# Substitutions in an antibody Fv modelled against a bacterial methyltransferase

A loop arginine, with an aspartate two positions away on either side, was the most distinctive residue of the site examined on this bacterial SAM-dependent methyltransferase. Every structure below, and every gain, loss or lack of change in affinity, was computed rather than measured.

Target sequence: MRRSRGRIRQLKKLVPPGARFLDVGCNGGFVVEAAREAGLDAWGLEVDGVSLAYAREHYPKNNYFLGLVEDFRPDQGFDLIYTSEVIEHVADVRPFMAAIARLLNPGGVVYVTTPDISHWRRPRDLDRWDGFNPPVHCVYFNPASMRRLLESLGLEVVKKLPAFKPGMKFIARKPR

Starting Fv: VH: EVQLQESGPSLVKPSQTLSLTCSVTGDSVTRGYWSWIRKFPGNKLEYMGYISYNRNTFYHPSLKSRISITRDTSKNQYYLQLNSVTTEDTATYYCARLNLEYWGQGTSVTVSS VL: DIVLTQSPATLSVTPGDSVSLSCRASQSVIIDLHWYQQKSHESPRLLIKYAYSLESGIPSRFSGSGSGTDFTLSINSVETEDFGMYFCQQSYDDPFTFGGGTKLEIK

Here is the predicted structure of the unmutated complex.
Amino acid sequence: MRRSRGRIRQLKKLVPPGARFLDVGCNGGFVVEAAREAGLDAWGLEVDGVSLAYAREHYPKNNYFLGLVEDFRPDQGFDLIYTSEVIEHVADVRPFMAAIARLLNPGGVVYVTTPDISHWRRPRDLDRWDGFNPPVHCVYFNPASMRRLLESLGLEVVKKLPAFKPGMKFIARKPR
Amino acid sequence: EVQLQESGPSLVKPSQTLSLTCSVTGDSVTRGYWSWIRKFPGNKLEYMGYISYNRNTFYHPSLKSRISITRDTSKNQYYLQLNSVTTEDTATYYCARLNLEYWGQGTSVTVSS
Amino acid sequence: DIVLTQSPATLSVTPGDSVSLSCRASQSVIIDLHWYQQKSHESPRLLIKYAYSLESGIPSRFSGSGSGTDFTLSINSVETEDFGMYFCQQSYDDPFTFGGGTKLEIK
């Protein structure tokens, strides 16, 4: 919760006040609630019915969608999309990220994090690294492959944030 | 497994209202998006519209003045109503879940005097 | 509305031939383009979603390619069960639209 509030505060600077926010893979709704507390119009999307039931019970003022991001058709797009540690679990990353690109308003931003298999702090014994967890993790990226995916779907990489753990953090923007 | 089944009249007179029902099993009409599609003679498919998990609807612009899609959560059904039909509305009507592989069997509707 | 133009309208082939069916969109749909097969008196059957992704239970002789505005469905070594109508459909923008179809028929 504290780290989520800090990250949301940073990302909020990239969008207008009261902007529409979506957490793709929101789990129990903690990041969604942090976004609402920060004044964003916050939405959560999750495929796991148990996690989303928790979010609805404990954070009922937020909006939620149970299902795949590929299937989500809201009446308005989003100015800020947050997706942390989700993309490595999806069966096909191109439809996943294409859906995010579609859901972004022009000028909107996405924050994406995932394990970085090329990271300089990566454990030499991959069996001990929590970022290397097959079969739970279906896909592994390095910074170049993530950038290629984002750019292939029309998103501009704005920033790659520093990461001390074996992971990567990208901010990308949909052109106006 | 999700299953959809259309029901309703096979013959409707011009200027009347066409009303169809889609019965859903294996999923709840309160989740995702639920569609109506029709196939005209000559194999042309038209996406008519949908109703969402929160009852928002989308209608094809050419049908917007005549179409209504509603649902009944207690029966796990959703409905098509098409007003003021003409012979050009003769088609096979399908219910389908949006972006999924699940379609109903289709119901043939003829609009004729 | 995004217009999908399929070509050819009819394709006459002998079983064993390999074929390609074209779908062109009037504006970019990125990869939100799907392919369906419909045989006489049946509901449409999803073959390929998101330009490339083969649906479970669909034979591997079917494949999809393309992005943006130009898309192709390929059938390697057509079998007798493959004859029928083929439609492309976009889900990028409302309203969703279908192509006019390609009829695959026996020569």
């Amino acid at each position: 919760m504290r780290r989520s509030r800090g990250r949301i505060r940073q990302l909020k600077k990239l969008v207008p006040p009261g902007a529409r926010f979506l957490d793709v893979g929101c789990n129990g709704g903690f990041v969604v609630e942090a976004a609402r507390e920060a004044g964003l119009d916050a939405w959560g999307l999750e495929v796991d019915g148990v996690s989303l039931a928790y979010a609805r019970e404990h954070y009922p003022k937020n909006n939620y969608f149970l299902g795949l991001v590929e299937d989500f058709r809201p009446d308005q797009g989003f100015d800020l999309i947050y997706t942390s540690e989700v993309i490595e679990h999806v069966a096909d990353v191109r439809p996943f990220m294409a859906a995010i690109a579609r859901l972004l308003n022009p000028g909107g931003v996405v924050y994406v994090t995932t394990p970085d298999i090329s990271h300089w702090r990566r454990p030499r014994d991959l069996d001990r690294w929590d970022g290397f967890n097959p079969p739970v993790h279906c896909v592994y990226f390095n910074p170049a492959s993530m950038r290629r995916l984002l750019e292939s779907l029309g998103l501009e990489v704005v920033k790659k944030l520093p990461a001390f753990k074996p992971g990567m953090k990208f901010i990308a923007r949909k052109p106006r | 497994e999700v299953q959809l089944q259309e029901s309703g009249p096979s013959l409707v007179k011009p200027s009347q209202t066409l009303s169809l029902t889609c019965s859903v099993t294996g999923d709840s009409v309160t989740r995702g998006y639920w569609s109506w599609i029709r196939k005209f003679p000559g194999n042309k498919l038209e996406y008519m519209g949908y109703i969402s998990y929160n009852r928002n609807t989308f209608y094809h612009p050419s049908l917007k003045s005549r179409i209504s899609i509603t649902r009944d959560t207690s029966k796990n059904q959703y409905y098509l109503q098409l007003n003021s039909v003409t012979t050009e509305d003769t088609a096979t009507y399908y219910c389908a879940r949006l972006n999924l592989e699940y379609w109903g069997q289709g119901t043939s509707v003829t609009v004729s005097s | 509305d995004i217009v999908l133009t399929q070509s050819p309208a009819t394709l006459s082939v002998t079983p064993g031939d390999s074929v390609s069916l074209s779908c062109r969109a009037s504006q970019s749909v990125i990869i939100d383009l799907h392919w369906y097969q419909q045989k006489s008196h049946e509901s449409p059957r999803l073959l390929i979603k998101y330009a490339y992704s083969l649906e479970s239970g669909i034979p591997s002789r079917f494949s999809g390619s393309g992005s943006g505005t130009d898309f192709t469905l390929s059938i390697n070594s057509v079998e007798t069960e493959d004859f029928g109508m083929y439609f492309c459909q976009q889900s990028y923008d409302d309203p969703f639209t279908f192509g006019g179809g390609t009829k695959l028929e026996i020569k």

Residues were numbered sequentially along each chain, not by an antibody convention. Each trial was compared with the parent sequence, meaning the best design up to that point.

Trial 1. For the light Ser91Asp variant, predicted affinity rose. The starting Fv had no reliable binding pose, whereas the new Asp91, in CDR-L3, lay against target Arg73 and formed a salt bridge and a backbone hydrogen bond with it. Pairing a carboxylate with this loop arginine probably helped fix the Fv in place. The variant became the parent sequence.

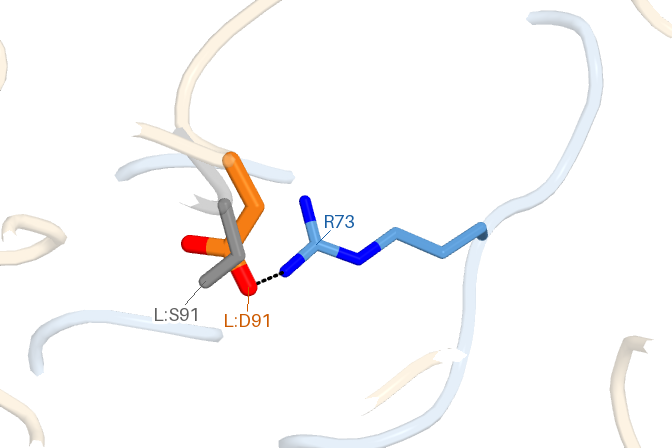
Light Ser91Asp beside target Arg73, with the old side chain in gray, the new one in orange and the target in blue. These views use one predicted model apiece and draw its polar contacts as dashes; the text follows the consensus of the predictions, so the two can differ.

Trial 2. The variant combining light Ile30Gly, Asp32Asn, Ser53Gly and Asp91Val had far lower predicted affinity than the parent. No dependable pose remained. In the parent, light Asp32 and Asp91 had formed salt bridges with target Arg102 and Arg73, respectively, light Ile30 had rested on target Leu153, and light Ser53 had hydrogen-bonded to target Asp92. The damage could not be assigned to one substitution, and none was kept.

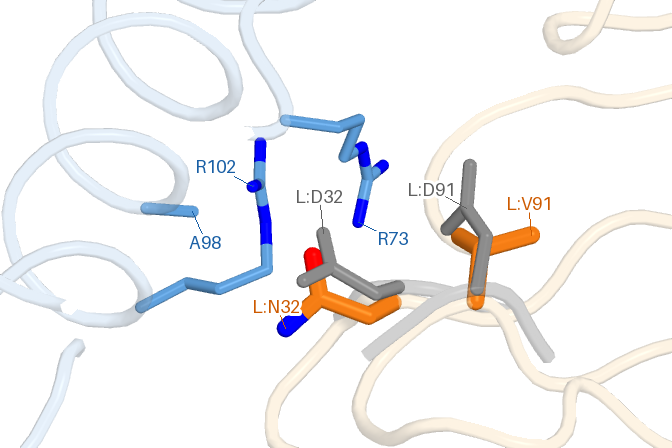
Light Asp91Val and Asp32Asn, laid onto the parent's pose, with target Arg73, Ala98 and Arg102.

Trial 3. Heavy Asn99Gly was expected to leave affinity about intact. Asn99, in CDR-H3, had hydrogen-bonded to target Asp71, while glycine made no lasting contact. That bond apparently contributed little, perhaps because water could replace it. The parent was retained.

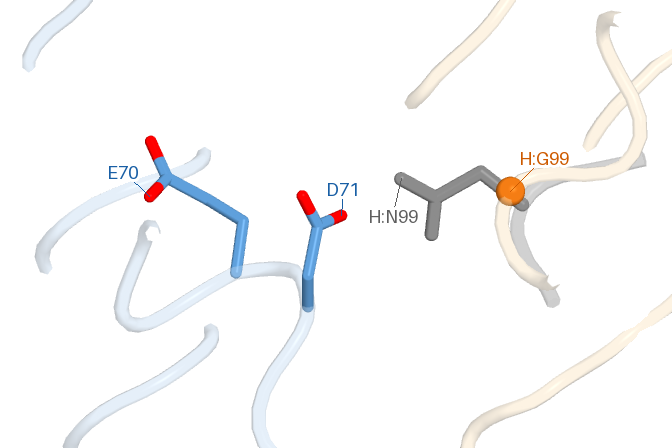
Heavy Asn99Gly with target Glu70 and Asp71.

Trial 4. With light Asp94Asn, predicted binding moved sharply upward. Neither side chain at this CDR-L3 position touched the target consistently, so the contacts did not explain the gain. Removing the charge may have affected the loop's shape or longer-range electrostatics. The substitution was carried forward.

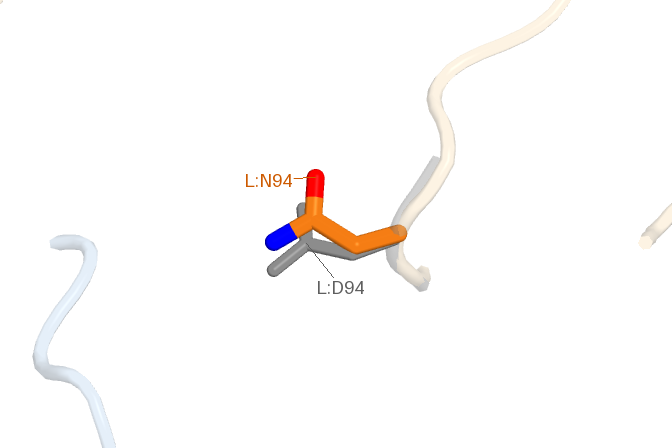
Light Asp94Asn, with no target residue close enough to be drawn.

Trial 5. What heavy Tyr50Ala and Phe58Tyr did, together with light Asp32Val and Asp93Thr, was boost predicted binding. Light position 32, in CDR-L1, exchanged its salt bridge with target Arg102 for nonpolar contact with target Ala98. Light Ile30 and light Tyr50 also came to rest on that alanine, and the tyrosine gained a hydrogen bond to the backbone of target Glu70. Heavy position 50 lost a marginal contact with target Arg73, while heavy 58 and light 93 had no steady contact before or after. A closer fit around the helical Ala98 was a plausible cause, but no substitution was isolated. All four entered the parent sequence.

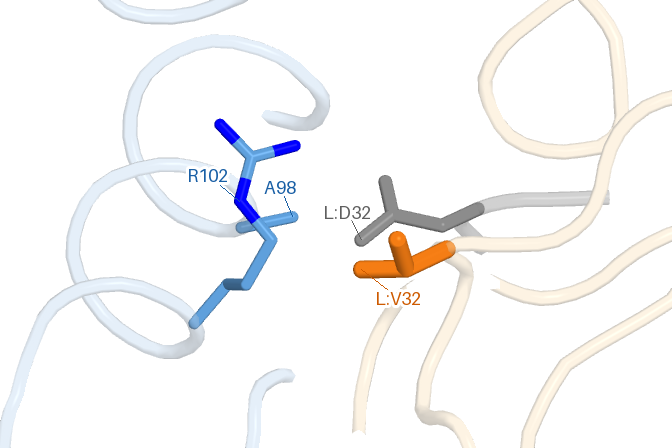
Light Asp32Val with target Ala98 and Arg102.

Trial 6. Heavy Asn54Ser and Asn56Leu with light Ser53Asp and Tyr92Phe considerably worsened predicted binding. The variant had no reliable pose and was discarded. Heavy Asn54 and Asn56 had only grazed target Trp43 and Asp75, respectively, and light Tyr92 had lain against target Arg102. Light Ser53 had brushed target Asp92 and Pro95, so an aspartate there may have met charge repulsion, although this was not tested alone.

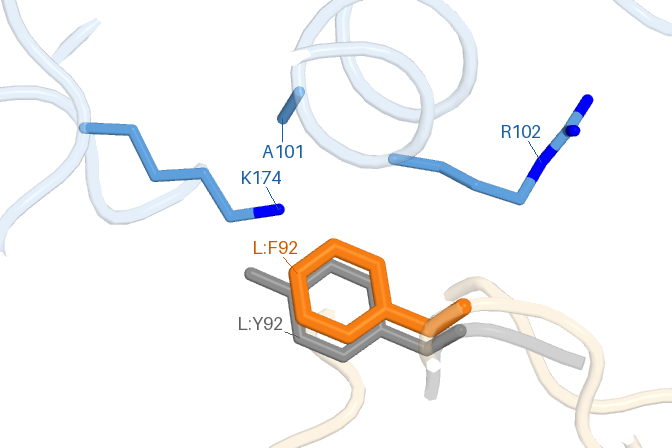
Light Tyr92Phe with target Ala101, Arg102 and Lys174.

Trial 7. For the variant with heavy Leu98Phe and Asn99Gly plus light Tyr92Thr and Phe96Tyr, predicted affinity fell steeply. No pose could be assigned with confidence. Heavy Leu98 and Asn99 had both contacted target Asp71, light Tyr92 had leaned on target Arg102, and light Phe96 had just reached target Arg73. Because Asn99Gly had been neutral in an earlier parent, the other substitutions or their combination seemed likelier causes. The parent stood.

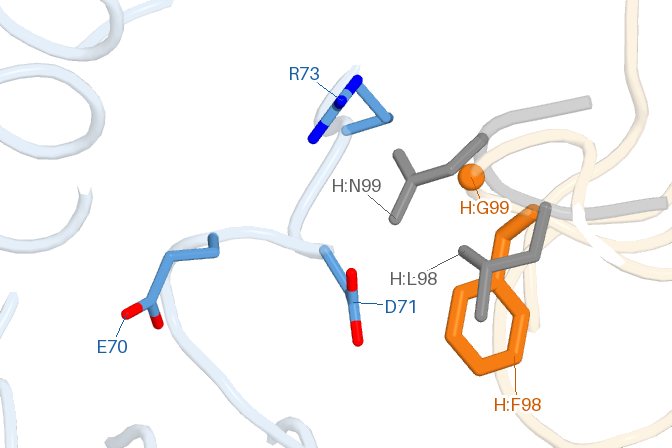
Heavy Asn99Gly and Leu98Phe with target Glu70, Asp71 and Arg73.

Trial 8. The variant carrying heavy Tyr33Leu and light Tyr50Arg, Tyr52Trp and Phe96Asp had much lower modelled affinity. It lacked a credible pose and was dropped. Heavy Tyr33, in CDR-H1, had packed against target Phe65, Phe72 and Arg73 and hydrogen-bonded to the Arg73 backbone. In CDR-L2, light Tyr50 had spanned target Glu70, Pro95, Ala98 and Arg102, while light Tyr52 had covered target Asp92, Arg94 and Pro95 and hydrogen-bonded to the aspartate. Light Phe96 had been peripheral. Replacing these tyrosines together probably cost both packing and polar bonds.

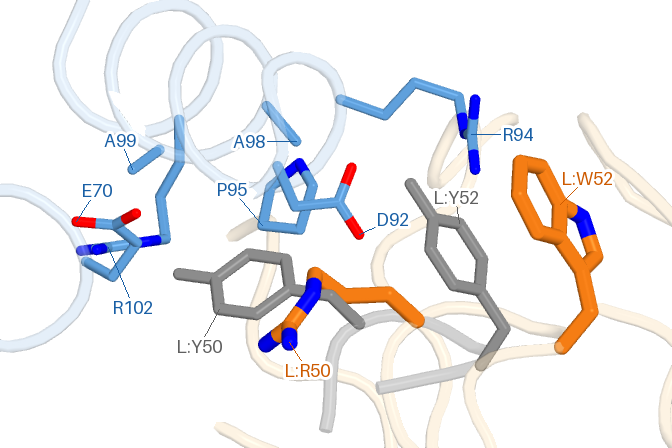
Light Tyr50Arg and Tyr52Trp with target Glu70, Asp92, Arg94, Pro95, Ala98, Ala99 and Arg102.

Trial 9. Light Asp91Ser was expected to lower affinity greatly. The salt bridge with target Arg73 disappeared, the serine only skimmed target Arg102, and light Tyr50 lost its hydrogen bond to Arg102. This reversal of trial 1 suggested that the carboxylate was still needed in the improved parent, which kept Asp91.

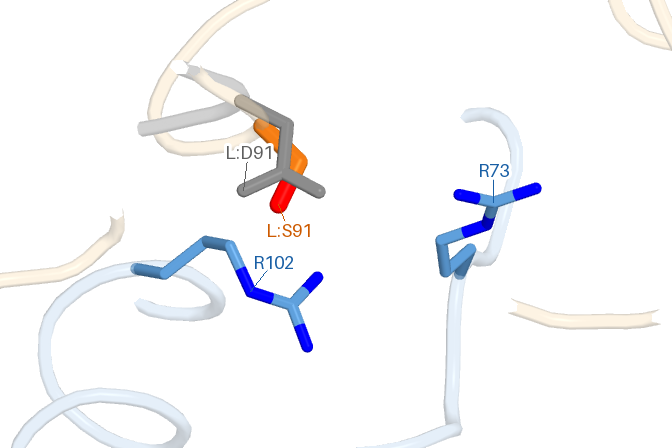
Light Asp91Ser with target Arg73 and Arg102.

Trial 10. With light Tyr50Gly, predicted binding moved sharply downward. The tyrosine had packed against target Glu70, Pro95 and Ala98, with hydrogen bonds to the Glu70 backbone and to Arg102. Glycine preserved none of these contacts, presumably leaving a gap between the target's helical segments. Tyr50 was retained.

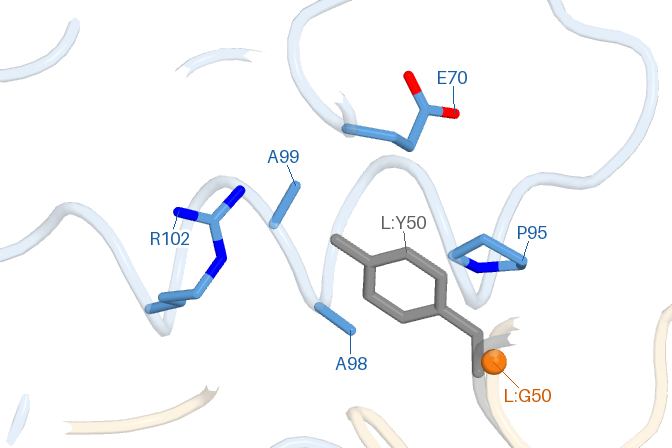
Light Tyr50Gly with target Glu70, Pro95, Ala98, Ala99 and Arg102.

Trial 11. What heavy Tyr33Lys did, alongside light Ile31Val, Val32Ala and Ser53Ala, was greatly reduce predicted binding. No trustworthy pose emerged, and the parent was unchanged. Lysine replaced the ring beside target Phe65 and Phe72 and may have repelled target Arg73. The smaller light side chains offered less surface where Ile31 had met target Arg94, Pro95, Ala98 and Leu153 and Val32 had met Ala98; Ser53 had made only glancing contact. These effects could not be separated.

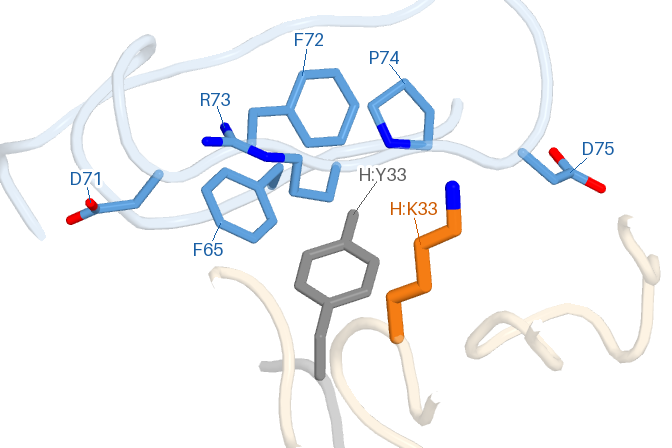
Heavy Tyr33Lys with target Phe65, Asp71, Phe72, Arg73, Pro74 and Asp75.

Trial 12. Heavy Asn99Arg worsened predicted binding. The arginine replaced the hydrogen bond to target Asp71 with a salt bridge and packed against target Asp71 and Arg73. Since glycine had been tolerated here, the penalty probably came from added bulk or positive charge next to target Arg73, outweighing the new ion pair. Asn99 stayed.

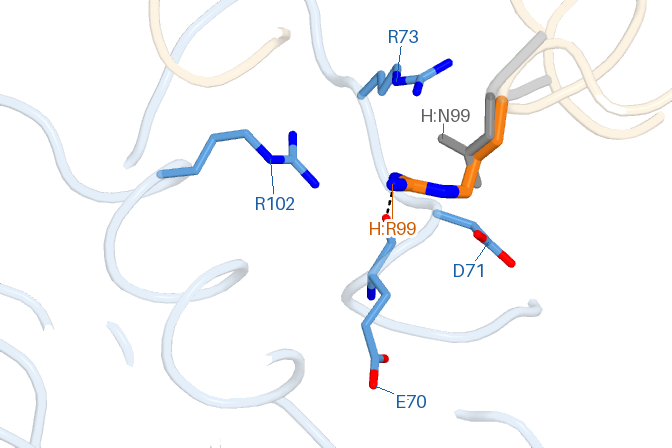
Heavy Asn99Arg with target Glu70, Asp71, Arg73 and Arg102.

Trial 13. For the light Ile31Leu variant, predicted affinity fell. Leucine at this CDR-L1 position still reached target Arg94, Ala98 and Leu153 but lost Pro95. The two residues are isomers, so isoleucine's branch near the backbone apparently fitted this surface better. It remained in the parent.

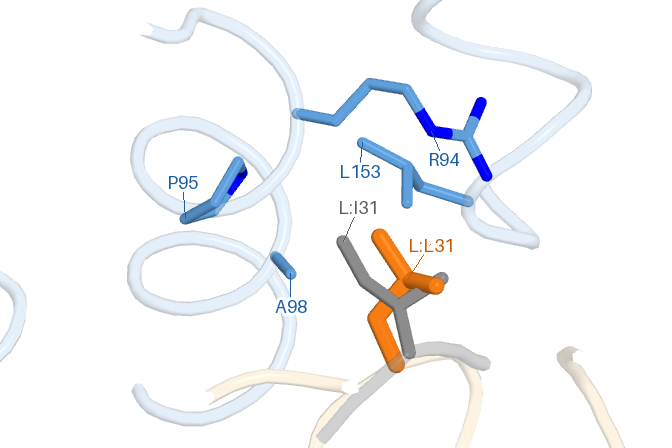
Light Ile31Leu with target Arg94, Pro95, Ala98 and Leu153.

Trial 14. The variant with light Ile30Thr, Tyr50His, Tyr52Val and Tyr92Gln had far lower computed affinity. It gave no reliable pose and was set aside. Threonine brought polarity where Ile30 had met target Ala98 and Leu153, and the other substitutions removed the tyrosines that had covered the surface from target Asp92 to Arg102. Lost packing was a likely cause, with individual shares unknown.

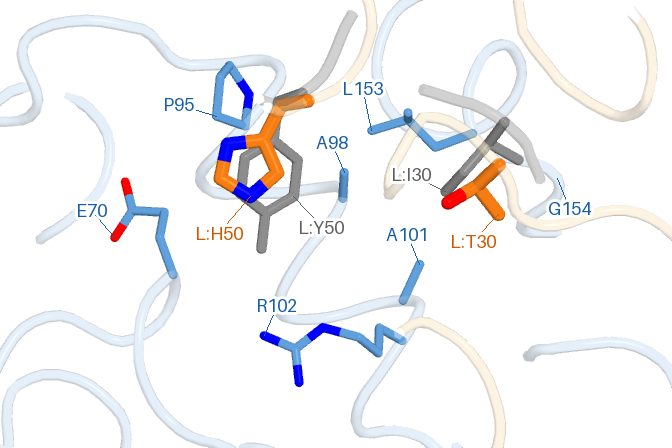
Light Tyr50His and Ile30Thr with target Glu70, Pro95, Ala98, Ala101, Arg102, Leu153 and Gly154.

Trial 15. Light Tyr50Leu was expected to lower affinity severely. The model no longer settled on a pose. Leucine offered nonpolar bulk but neither a flat ring nor a hydroxyl for target Glu70 and Arg102. Together with the glycine result, this suggested that the position needed tyrosine's shape, its hydrogen bonding, or both. The parent was kept.

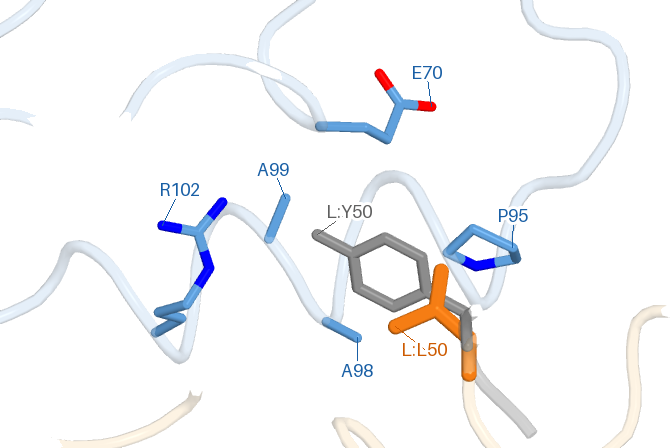
Light Tyr50Leu with target Glu70, Pro95, Ala98, Ala99 and Arg102.

The best design overall came from trial 5 and carried heavy Tyr50Ala and Phe58Tyr with light Asp32Val, Ser91Asp, Asp93Thr and Asp94Asn. Its predicted binding far exceeded that of the starting Fv, although the interface was modelled with only moderate confidence.

Final Fv: VH: EVQLQESGPSLVKPSQTLSLTCSVTGDSVTRGYWSWIRKFPGNKLEYMGAISYNRNTYYHPSLKSRISITRDTSKNQYYLQLNSVTTEDTATYYCARLNLEYWGQGTSVTVSS VL: DIVLTQSPATLSVTPGDSVSLSCRASQSVIIVLHWYQQKSHESPRLLIKYAYSLESGIPSRFSGSGSGTDFTLSINSVETEDFGMYFCQQDYTNPFTFGGGTKLEIK

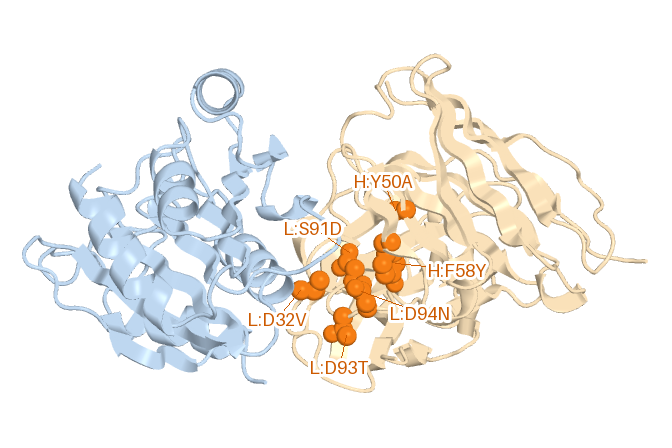
The final complex, with the target in pale blue, the Fv in pale orange and side chains that differ from the start as orange spheres.

The predictions favored an aspartate at light 91 facing target Arg73, a tyrosine at light 50 linking target Glu70 to Pro95, Ala98 and Arg102, and isoleucine at light 31 against target Pro95 and its neighbours. They also preferred asparagine to aspartate at light 94, for no evident contact reason. Other parts of the modelled interface were changed only in groups or not at all, so their requirements were less certain. These were nonpolar light Ile30 and Val32 at target Ala98, heavy Tyr33 and Tyr53 at target Phe65, heavy Leu98 at target Asp71, light Tyr52 at target Asp92, and light Tyr92 at target Arg102. The predictions argued against removing the charge at light 91, putting glycine or leucine at light 50, replacing several interface tyrosines at once, or placing arginine at heavy 99, even though it formed a salt bridge.